Reading a nanobody interface one side chain at a time

The surface this nanobody covers on its target, ADP-ribosyl-(dinitrogen reductase) hydrolase, is a helix with neighbouring loops and strands. Part of it is hydrophobic, built from leucine, phenylalanine, alanine and valine, and part is polar and charged.

The target sequence: MAQSATPNLQISPSVQQKLAGKKPPVKQDEILQCFANREGKFLLDTREDHKSDPPTRWFIAETNFGRKLKIAFIPRGAVVTIRTAYDPNDDELRIYNKHGMQTN

The starting nanobody: EVQLVESGGGLVQPGRSLTLSCAASGFTVSGDTMGWYRQAPGKQRELVALIIDRVPMYADSVKGRFTISRDNAKNSIYLQMNSLRPEDTALYYCAKRNPNSTGPRGLERKYWGQGTQVTVSS

Here is the predicted structure of the unmutated complex.
């Protein structure tokens, strides 16, 4: 049976504070909208100074109101743990358009 | 041609359960991001639940009460709705991404079903 008591999208209290401190703040609803609106791939974070097991994945997508967000998360089975989310800079947008937008 | 057909809506009392079904054709649900949305009168259509690969995710308003699932053999997705409340009353839609849409991103870049009405009332 489904484990309805276990959250499938997890955001720790410390990450919640970080997201609330973004300008503008990033809400959980916006993160969910970005997952639903994703048109590109989940990319691996291959930077050697970011040690996670399993590896951190990331993507860029829009909220329902056009805000672009970079979402970084760790998948663990049926659970997704959010590491951060923020408005991407131009370099991150360029990288995602080059490597992440191959689903068509 | 992509088609999505929702069914299973109805009138139920608060605290009861319903299961919605979305039968898909023209694409394989296992290879896509599928979602359930709802729209109450006078409100914007809102995301309720989505399933990406094998990971379900839920809006805060339904978390712990609703469960999205996928049956690849029947090419269908489902929404199990438990502990229904009057505020869950809405037209429920299933949706998938439409990569060929000419509209703005987000809700307008999706294929939609016709919707199935859920009314929770005593």
């Amino acid at each position: 049976m489904a484990q309805s008591a276990t959250p499938n999208l997890q955001i720790s209290p410390s990450v919640q504070q970080k997201l609330a401190g973004k300008k503008p703040p990033v809400k959980q609803d916006e993160i969910l909208q970005c997952f639903a609106n994703r048109e590109g791939k989940f990319l691996l974070d291959t930077r050697e100074d970011h040690k996670s097991d399993p590896p951190t994945r990331w993507f860029i997508a829009e909220t329902n109101f056009g805000r672009k967000l970079k979402i970084a998360f760790i998948p663990r089975g049926a659970v997704v743990t959010i590491r951060t989310a923020y408005d991407p800079n131009d370099d991150e947008l360029r990288i995602y358009n080059k490597h992440g937008m191959q689903t068509n | 041609e992509v088609q999505l057909v929702e069914s299973g809506g109805g009138l139920v009392q608060p605290g009861r359960s319903l299961t919605l079904s979305c039968a898909a054709s023209g694409f394989t649900v296992s290879g896509d991001t599928m979602g359930w949305y709802r729209q109450a009168p006078g409100k914007q259509r809102e995301l309720v639940a989505l399933i990406i690969d094998r990971v379900p995710m839920y809006a805060d308003s339904v978390k712990g009460r609703f469960t999205i699932s996928r049956d690849n053999a029947k090419n269908s997705i489902y929404l199990q709705m438990n502990s229904l409340r009057p505020e869950d009353t809405a037209l429920y839609y299933c949706a998938k991404r439409n990569p060929n849409s000419t509209g703005p991103r987000g809700l307008e870049r999706k294929y939609w079903g016709q919707g199935t009405q859920v009314t929770v009332s005593s």

Numbering is sequential along each chain and follows no antibody scheme. All structures and binding effects here are computed by a model rather than measured. Each mutant carries one replacement in the binder and is ranked against the reference, the best design so far, beginning with the starting nanobody.

Suppose the binder has tyrosine in place of Gly106, in its third binding loop, CDR3. What happens to binding?

Result: probably little change. Glycine only brushes the target's Asn37, while tyrosine rests against the target's Asn64. Elsewhere, binder Met57 loses its contact with target Leu9, so a gain and a loss may cancel. Glycine stays.

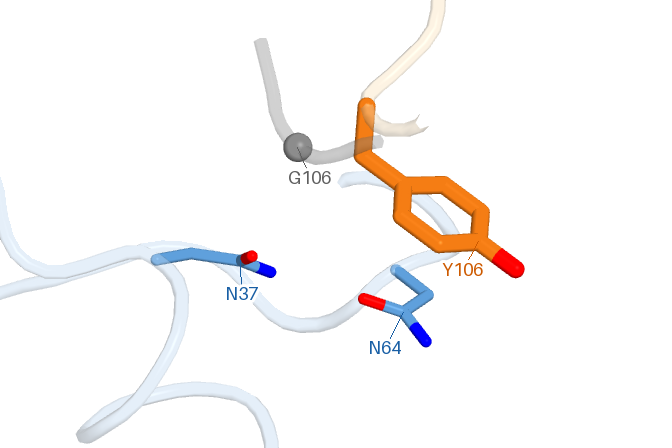
Tyrosine (new, orange) in place of Gly106 (old, gray), with target Asn37 and Asn64 in blue. These views use one predicted model apiece and draw its polar contacts as dashes; the description keeps to bonds found in a majority of the models.

Does a mutant with asparagine in place of Leu107, in CDR3, bind worse than the reference?

Result: yes, it is predicted to be worse. Leucine lies against the target's Asn64, whereas the asparagine cannot be placed with confidence. The two are similar in size, which suggests that leucine's nonpolar surface is useful even beside a polar partner.

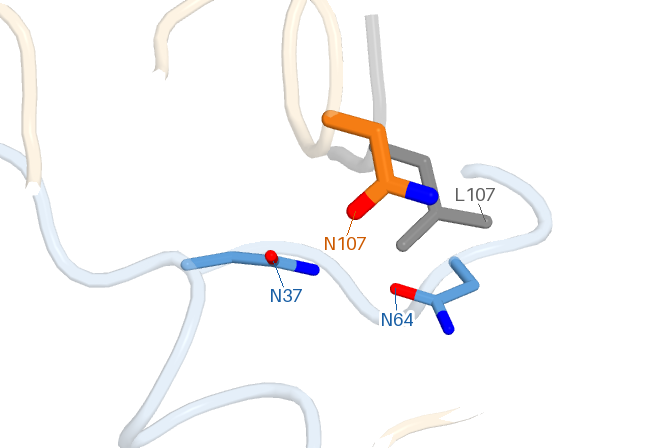
Asparagine in place of Leu107, with target Asn37 and Asn64.

With threonine in place of Arg54, in CDR2, should we expect the nanobody to keep, gain or lose binding?

Result: it is likely to keep it. Arginine just grazes the target's Ala78, and threonine makes no consistent contact with the target. The long, charged side chain seems to contribute little. A tie leaves the reference unchanged.

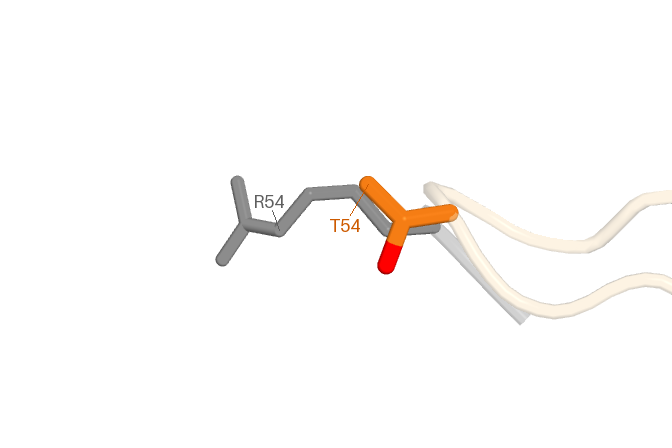
Threonine in place of Arg54, with no target residue close enough to draw.

Does methionine in place of Ile52, in CDR2, gain or lose affinity for the target?

Result: it gains a great deal of predicted affinity. Both side chains sit against the target's Phe35 and Phe42, and the binder's framework residue Leu47 picks up a contact with target Gln33. Since position 52 keeps its partners, the difference may lie in fit: isoleucine branches next to the backbone, while unbranched methionine can bend along aromatic rings. This mutant becomes the reference.

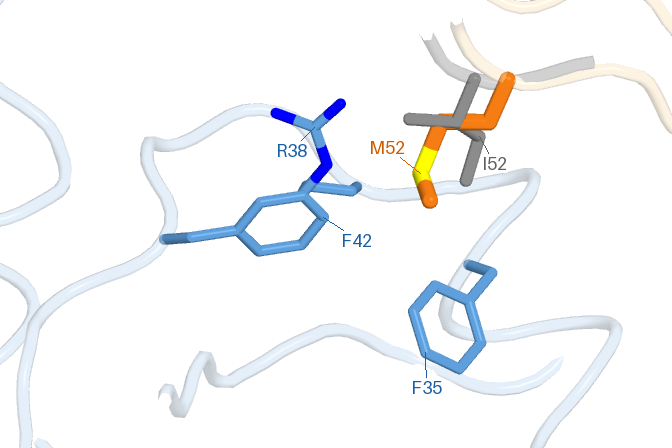
Methionine in place of Ile52, with target Phe35, Arg38 and Phe42.

Does threonine in place of the new Met52 compromise binding?

Result: yes, modelled binding suffers. Threonine gives up the packing against target Phe35 and Phe42 and forms a hydrogen bond with target Arg38. The binder also gains a salt bridge from Asp53 to that arginine, and its Thr33 settles against target Ala36. These additions apparently cannot repay the loss of hydrophobic contact with the two rings. Methionine stays.

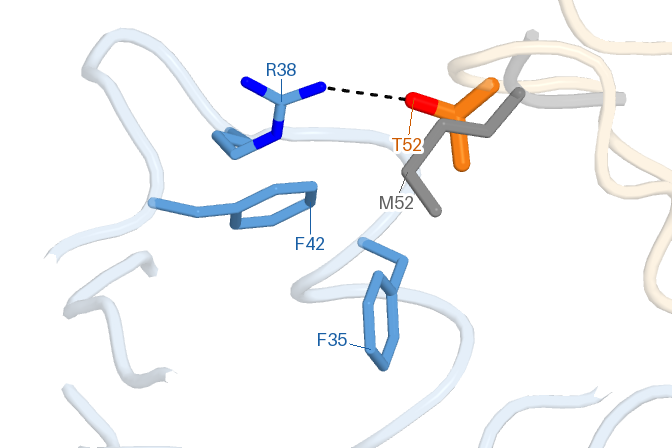
Threonine in place of Met52, with target Phe35, Arg38 and Phe42.

Suppose CDR3 carries tyrosine in place of Arg109. How does binding respond?

Result: it probably weakens sharply. Arginine forms salt bridges with the target's Glu39 and Glu62, while tyrosine has no well-defined position in the model. A neutral ring cannot supply the positive charge that pairs with these glutamates, which is the likely reason for the loss.

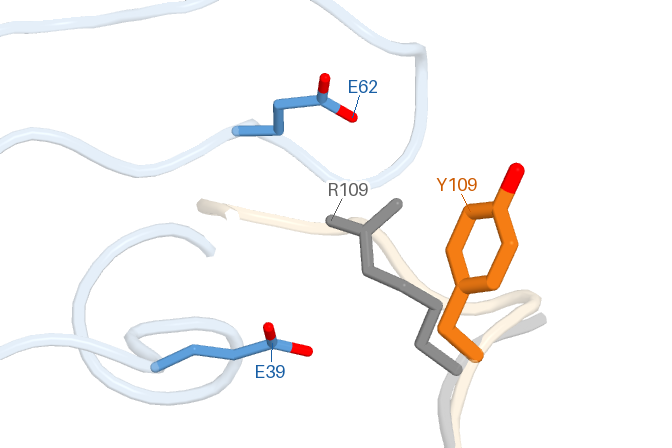
Tyrosine in place of Arg109, with target Glu39 and Glu62.

Is a binder with histidine in place of Leu107 worse than the reference?

Result: yes, its computed binding is weaker. Histidine keeps the contact that leucine makes with target Asn64 and adds a hydrogen bond to that residue's backbone, so the contacts alone do not explain the drop. Together with the asparagine mutant, it suggests that this CDR3 position prefers a nonpolar side chain.

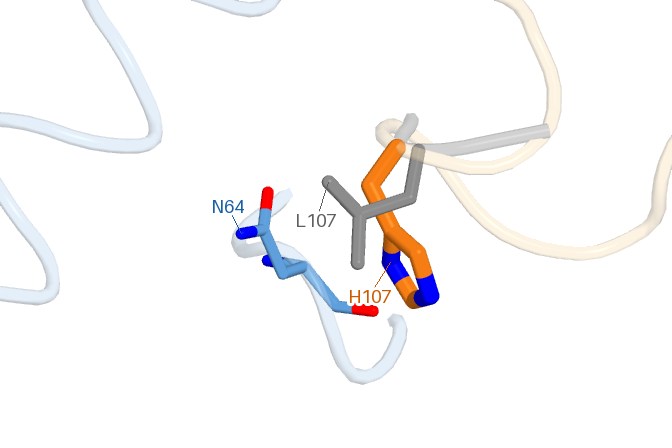
Histidine in place of Leu107, with target Asn64.

Is glutamine in place of Pro56, in CDR2, expected to preserve, raise or lower binding?

Result: binding is likely preserved. Proline leans on the target's Asn8, and glutamine reaches the same residue through a backbone hydrogen bond. One modest contact seems to stand in for another, and the reference keeps proline.

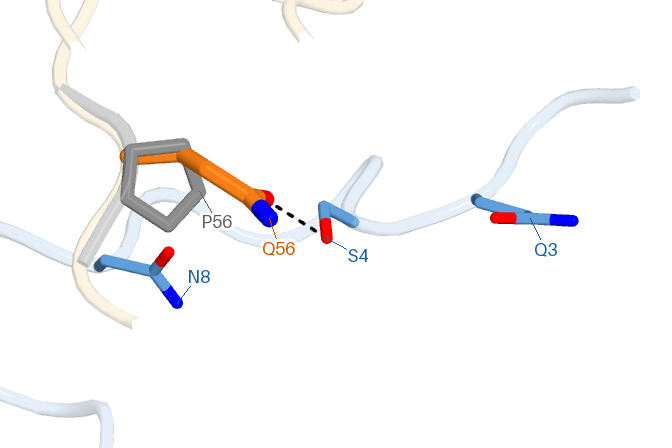
Glutamine in place of Pro56, with target Gln3, Ser4 and Asn8.

Does the nanobody gain or lose affinity with proline in place of Thr33, in CDR1?

Result: it is predicted to lose affinity. In the reference, threonine lightly touches the target's Phe35, Ala36 and Arg38, and proline keeps only the touch on Arg38. Elsewhere, binder Val55 gains a contact with target Asn8, while binder Asp60 comes close to the like-charged target Asp29. That repulsion, the missing hydroxyl or proline's constraint on the backbone could each contribute, but the contacts single out no cause.

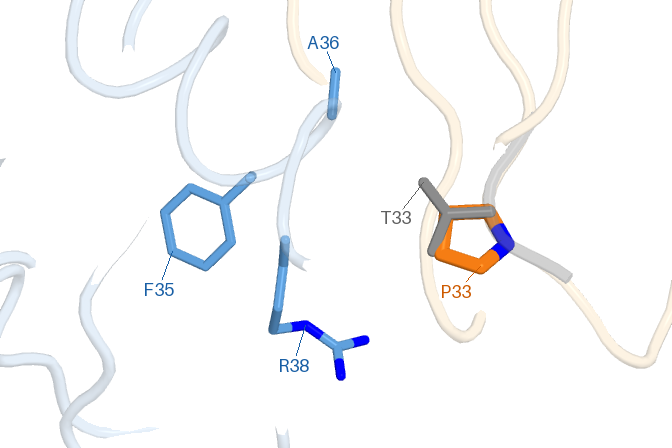
Proline in place of Thr33, with target Phe35, Ala36 and Arg38.

Is binding compromised by leucine in place of Met57, in CDR2?

Result: yes, severely, according to the prediction. Methionine contacts a hydrophobic cluster on the target made of Leu9, Leu32, Phe35 and Val80. Leucine keeps the first three and adds Asn8 but misses Val80, and binder Leu47 loses its contact with target Gln33. Leucine is amply hydrophobic, so its shorter, forked shape is the more plausible problem.

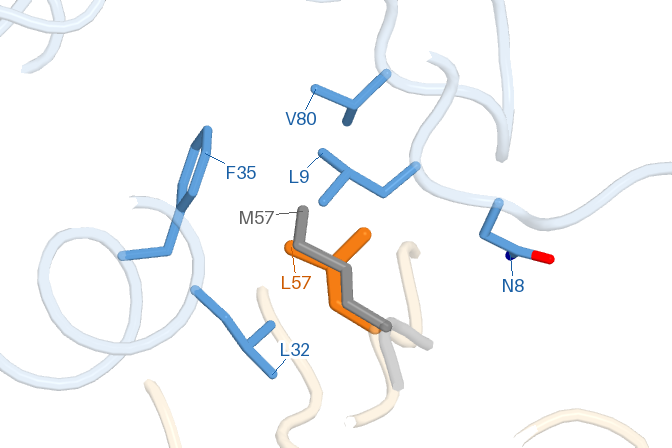
Leucine in place of Met57, with target Asn8, Leu9, Leu32, Phe35 and Val80.

Suppose phenylalanine stands in place of Tyr58, also in CDR2. What becomes of binding?

Result: it probably changes very little. Tyrosine skims the target's Gln28 and Leu32, and phenylalanine does the same, with a further faint touch on Asn8. The hydroxyl that distinguishes them appears dispensable. Tyrosine remains in the reference.

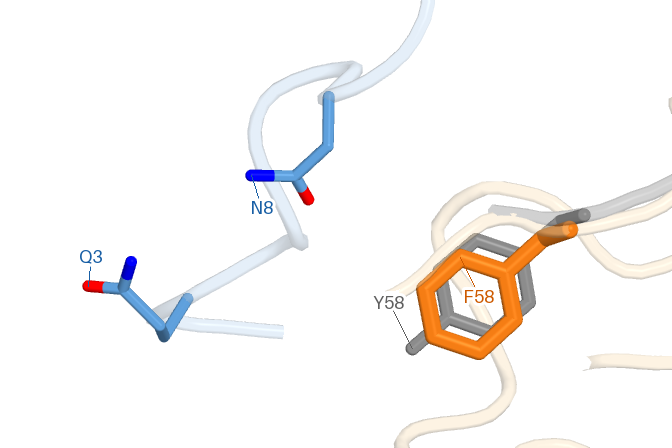
Phenylalanine in place of Tyr58, with target Gln3 and Asn8.

Does isoleucine in place of Met57 make a worse binder than the reference?

Result: yes, it is predicted to be far worse. Where methionine spans target Leu9, Leu32, Phe35 and Val80, isoleucine finds no reliable placement. That limits any structural explanation, but as with leucine, a shorter, branched side chain seems a poor match for this cluster.

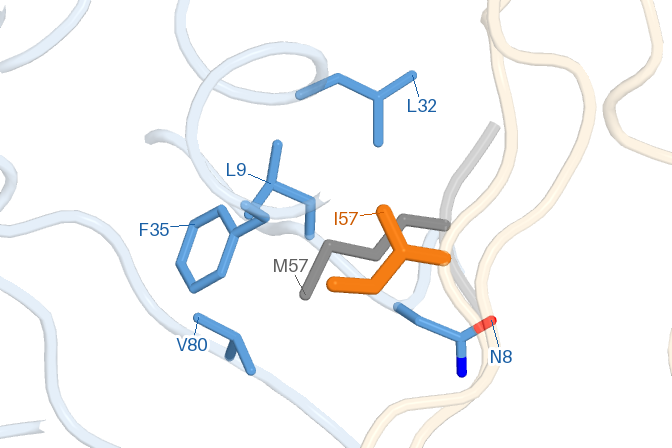
Isoleucine in place of Met57, with target Asn8, Leu9, Leu32, Phe35 and Val80.

With proline in place of Gly106, is the nanobody expected to keep, gain or lose binding?

Result: it is likely to gain, and by a wide margin. Glycine hardly reaches the target's Asn37 and Glu62, whereas the proline ring packs against both. Proline also restricts the backbone, which may hold CDR3 in a shape suited to the target. Tyrosine makes little difference at this position, so bulk alone is an unlikely explanation. This mutant, carrying Met52 and Pro106, becomes the reference.

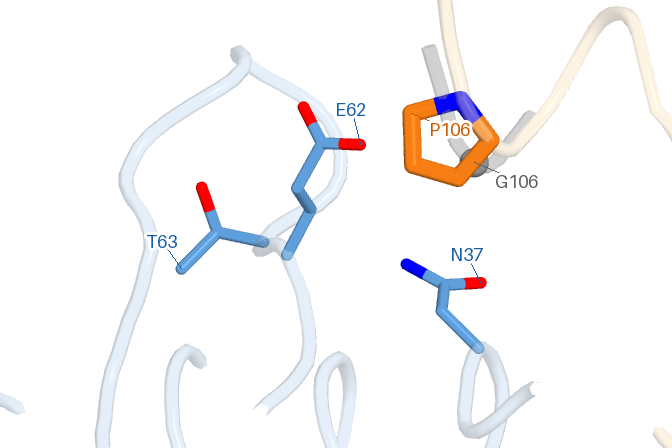
Proline in place of Gly106, with target Asn37, Glu62 and Thr63.

Does affinity rise or fall with glutamate in place of Arg97, in CDR3?

Result: neither, as predicted affinity is about the same. Arginine rests against target Glu39 without forming a salt bridge. Glutamate contacts target Asn37 and brings its negative charge near Glu39. The new contact may offset the repulsion, or charge may simply matter less here than at binder position 109. Arginine stays.

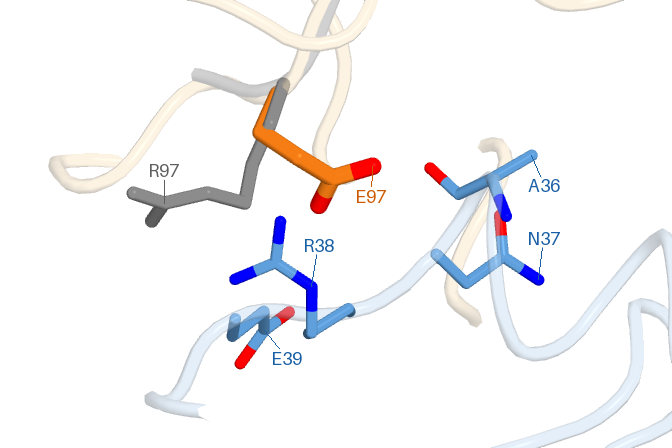
Glutamate in place of Arg97, with target Ala36, Asn37, Arg38 and Glu39.

Does threonine in place of Arg54 compromise binding now that the binder has Met52 and Pro106?

Result: no, modelled binding is intact. Both residues make only glancing contact with target Ala78. A tie in two different backgrounds suggests that this CDR2 position lies at the fringe of the interface, and the reference is again unchanged.

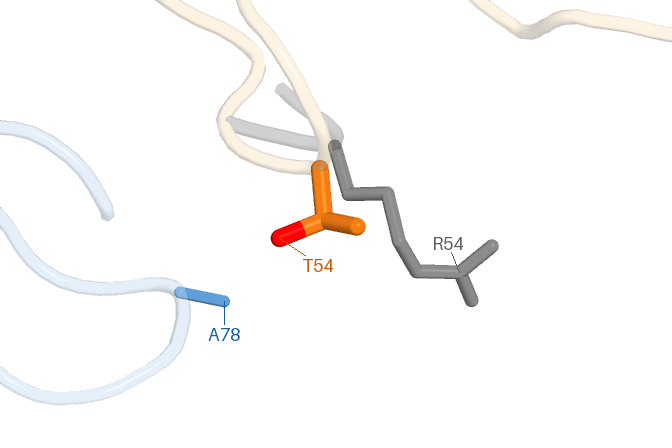
Threonine in place of Arg54, with target Ala78.

Suppose the binder has phenylalanine in place of Met57. What does that do to binding?

Result: it probably weakens. The ring keeps methionine's contacts with target Leu9, Leu32 and Val80 but loses Phe35, and binder Leu47 again parts from target Gln33. Of the side chains compared here, only methionine is seen to reach the whole cluster, perhaps because it combines length with flexibility. It stays.

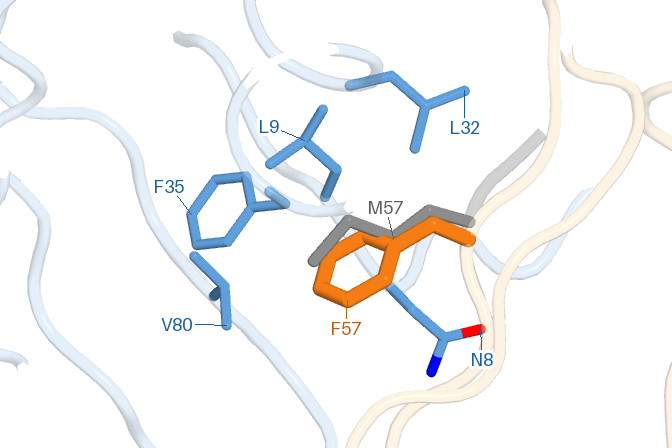
Phenylalanine in place of Met57, with target Asn8, Leu9, Leu32, Phe35 and Val80.

The best design of the series has methionine in place of Ile52 and proline in place of Gly106. It ranks far above the start in predicted binding, and its interface is modelled with confidence.

Its sequence: EVQLVESGGGLVQPGRSLTLSCAASGFTVSGDTMGWYRQAPGKQRELVALIMDRVPMYADSVKGRFTISRDNAKNSIYLQMNSLRPEDTALYYCAKRNPNSTGPRPLERKYWGQGTQVTVSS

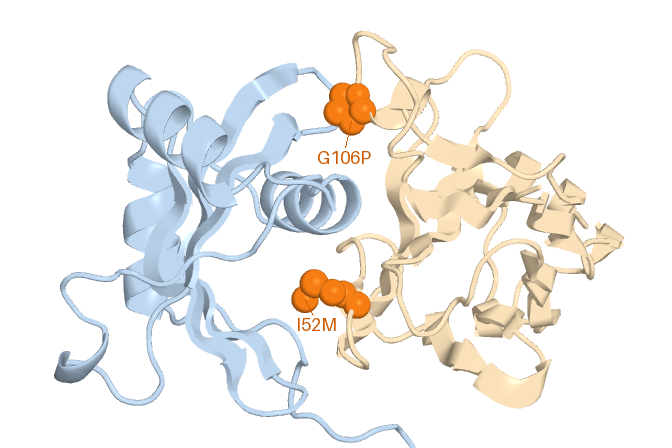
The whole final complex, with the target in pale blue, the binder in pale orange and the binder's Met52 and Pro106 side chains as orange spheres.

On the hydrophobic side of this target, the predictions favor long, flexible, nonpolar side chains in CDR2: Met52 against target Phe35 and Phe42, and Met57 across target Leu9, Leu32, Phe35 and Val80. On the polar side, they favor a CDR3 with rigid Pro106 against target Asn37 and Glu62, nonpolar Leu107 against target Asn64, and positively charged Arg109 paired with target Glu39 and Glu62. Binder Leu47 and Leu50 also cover the target's helix, and binder Lys110 forms hydrogen bonds to it, though no mutant tests their importance.

Binder positions 54, 56, 58 and 97 tolerate the replacements tried, without predicted benefit. The predictions argue against branched side chains at 52 and 57, phenylalanine at 57, polar ones at 107, proline at 33 and removing the charge at 109. They also caution against judging by added polar contacts, since the mutants that gain a hydrogen bond at 52 or 107 rank below their references, which have nonpolar side chains there.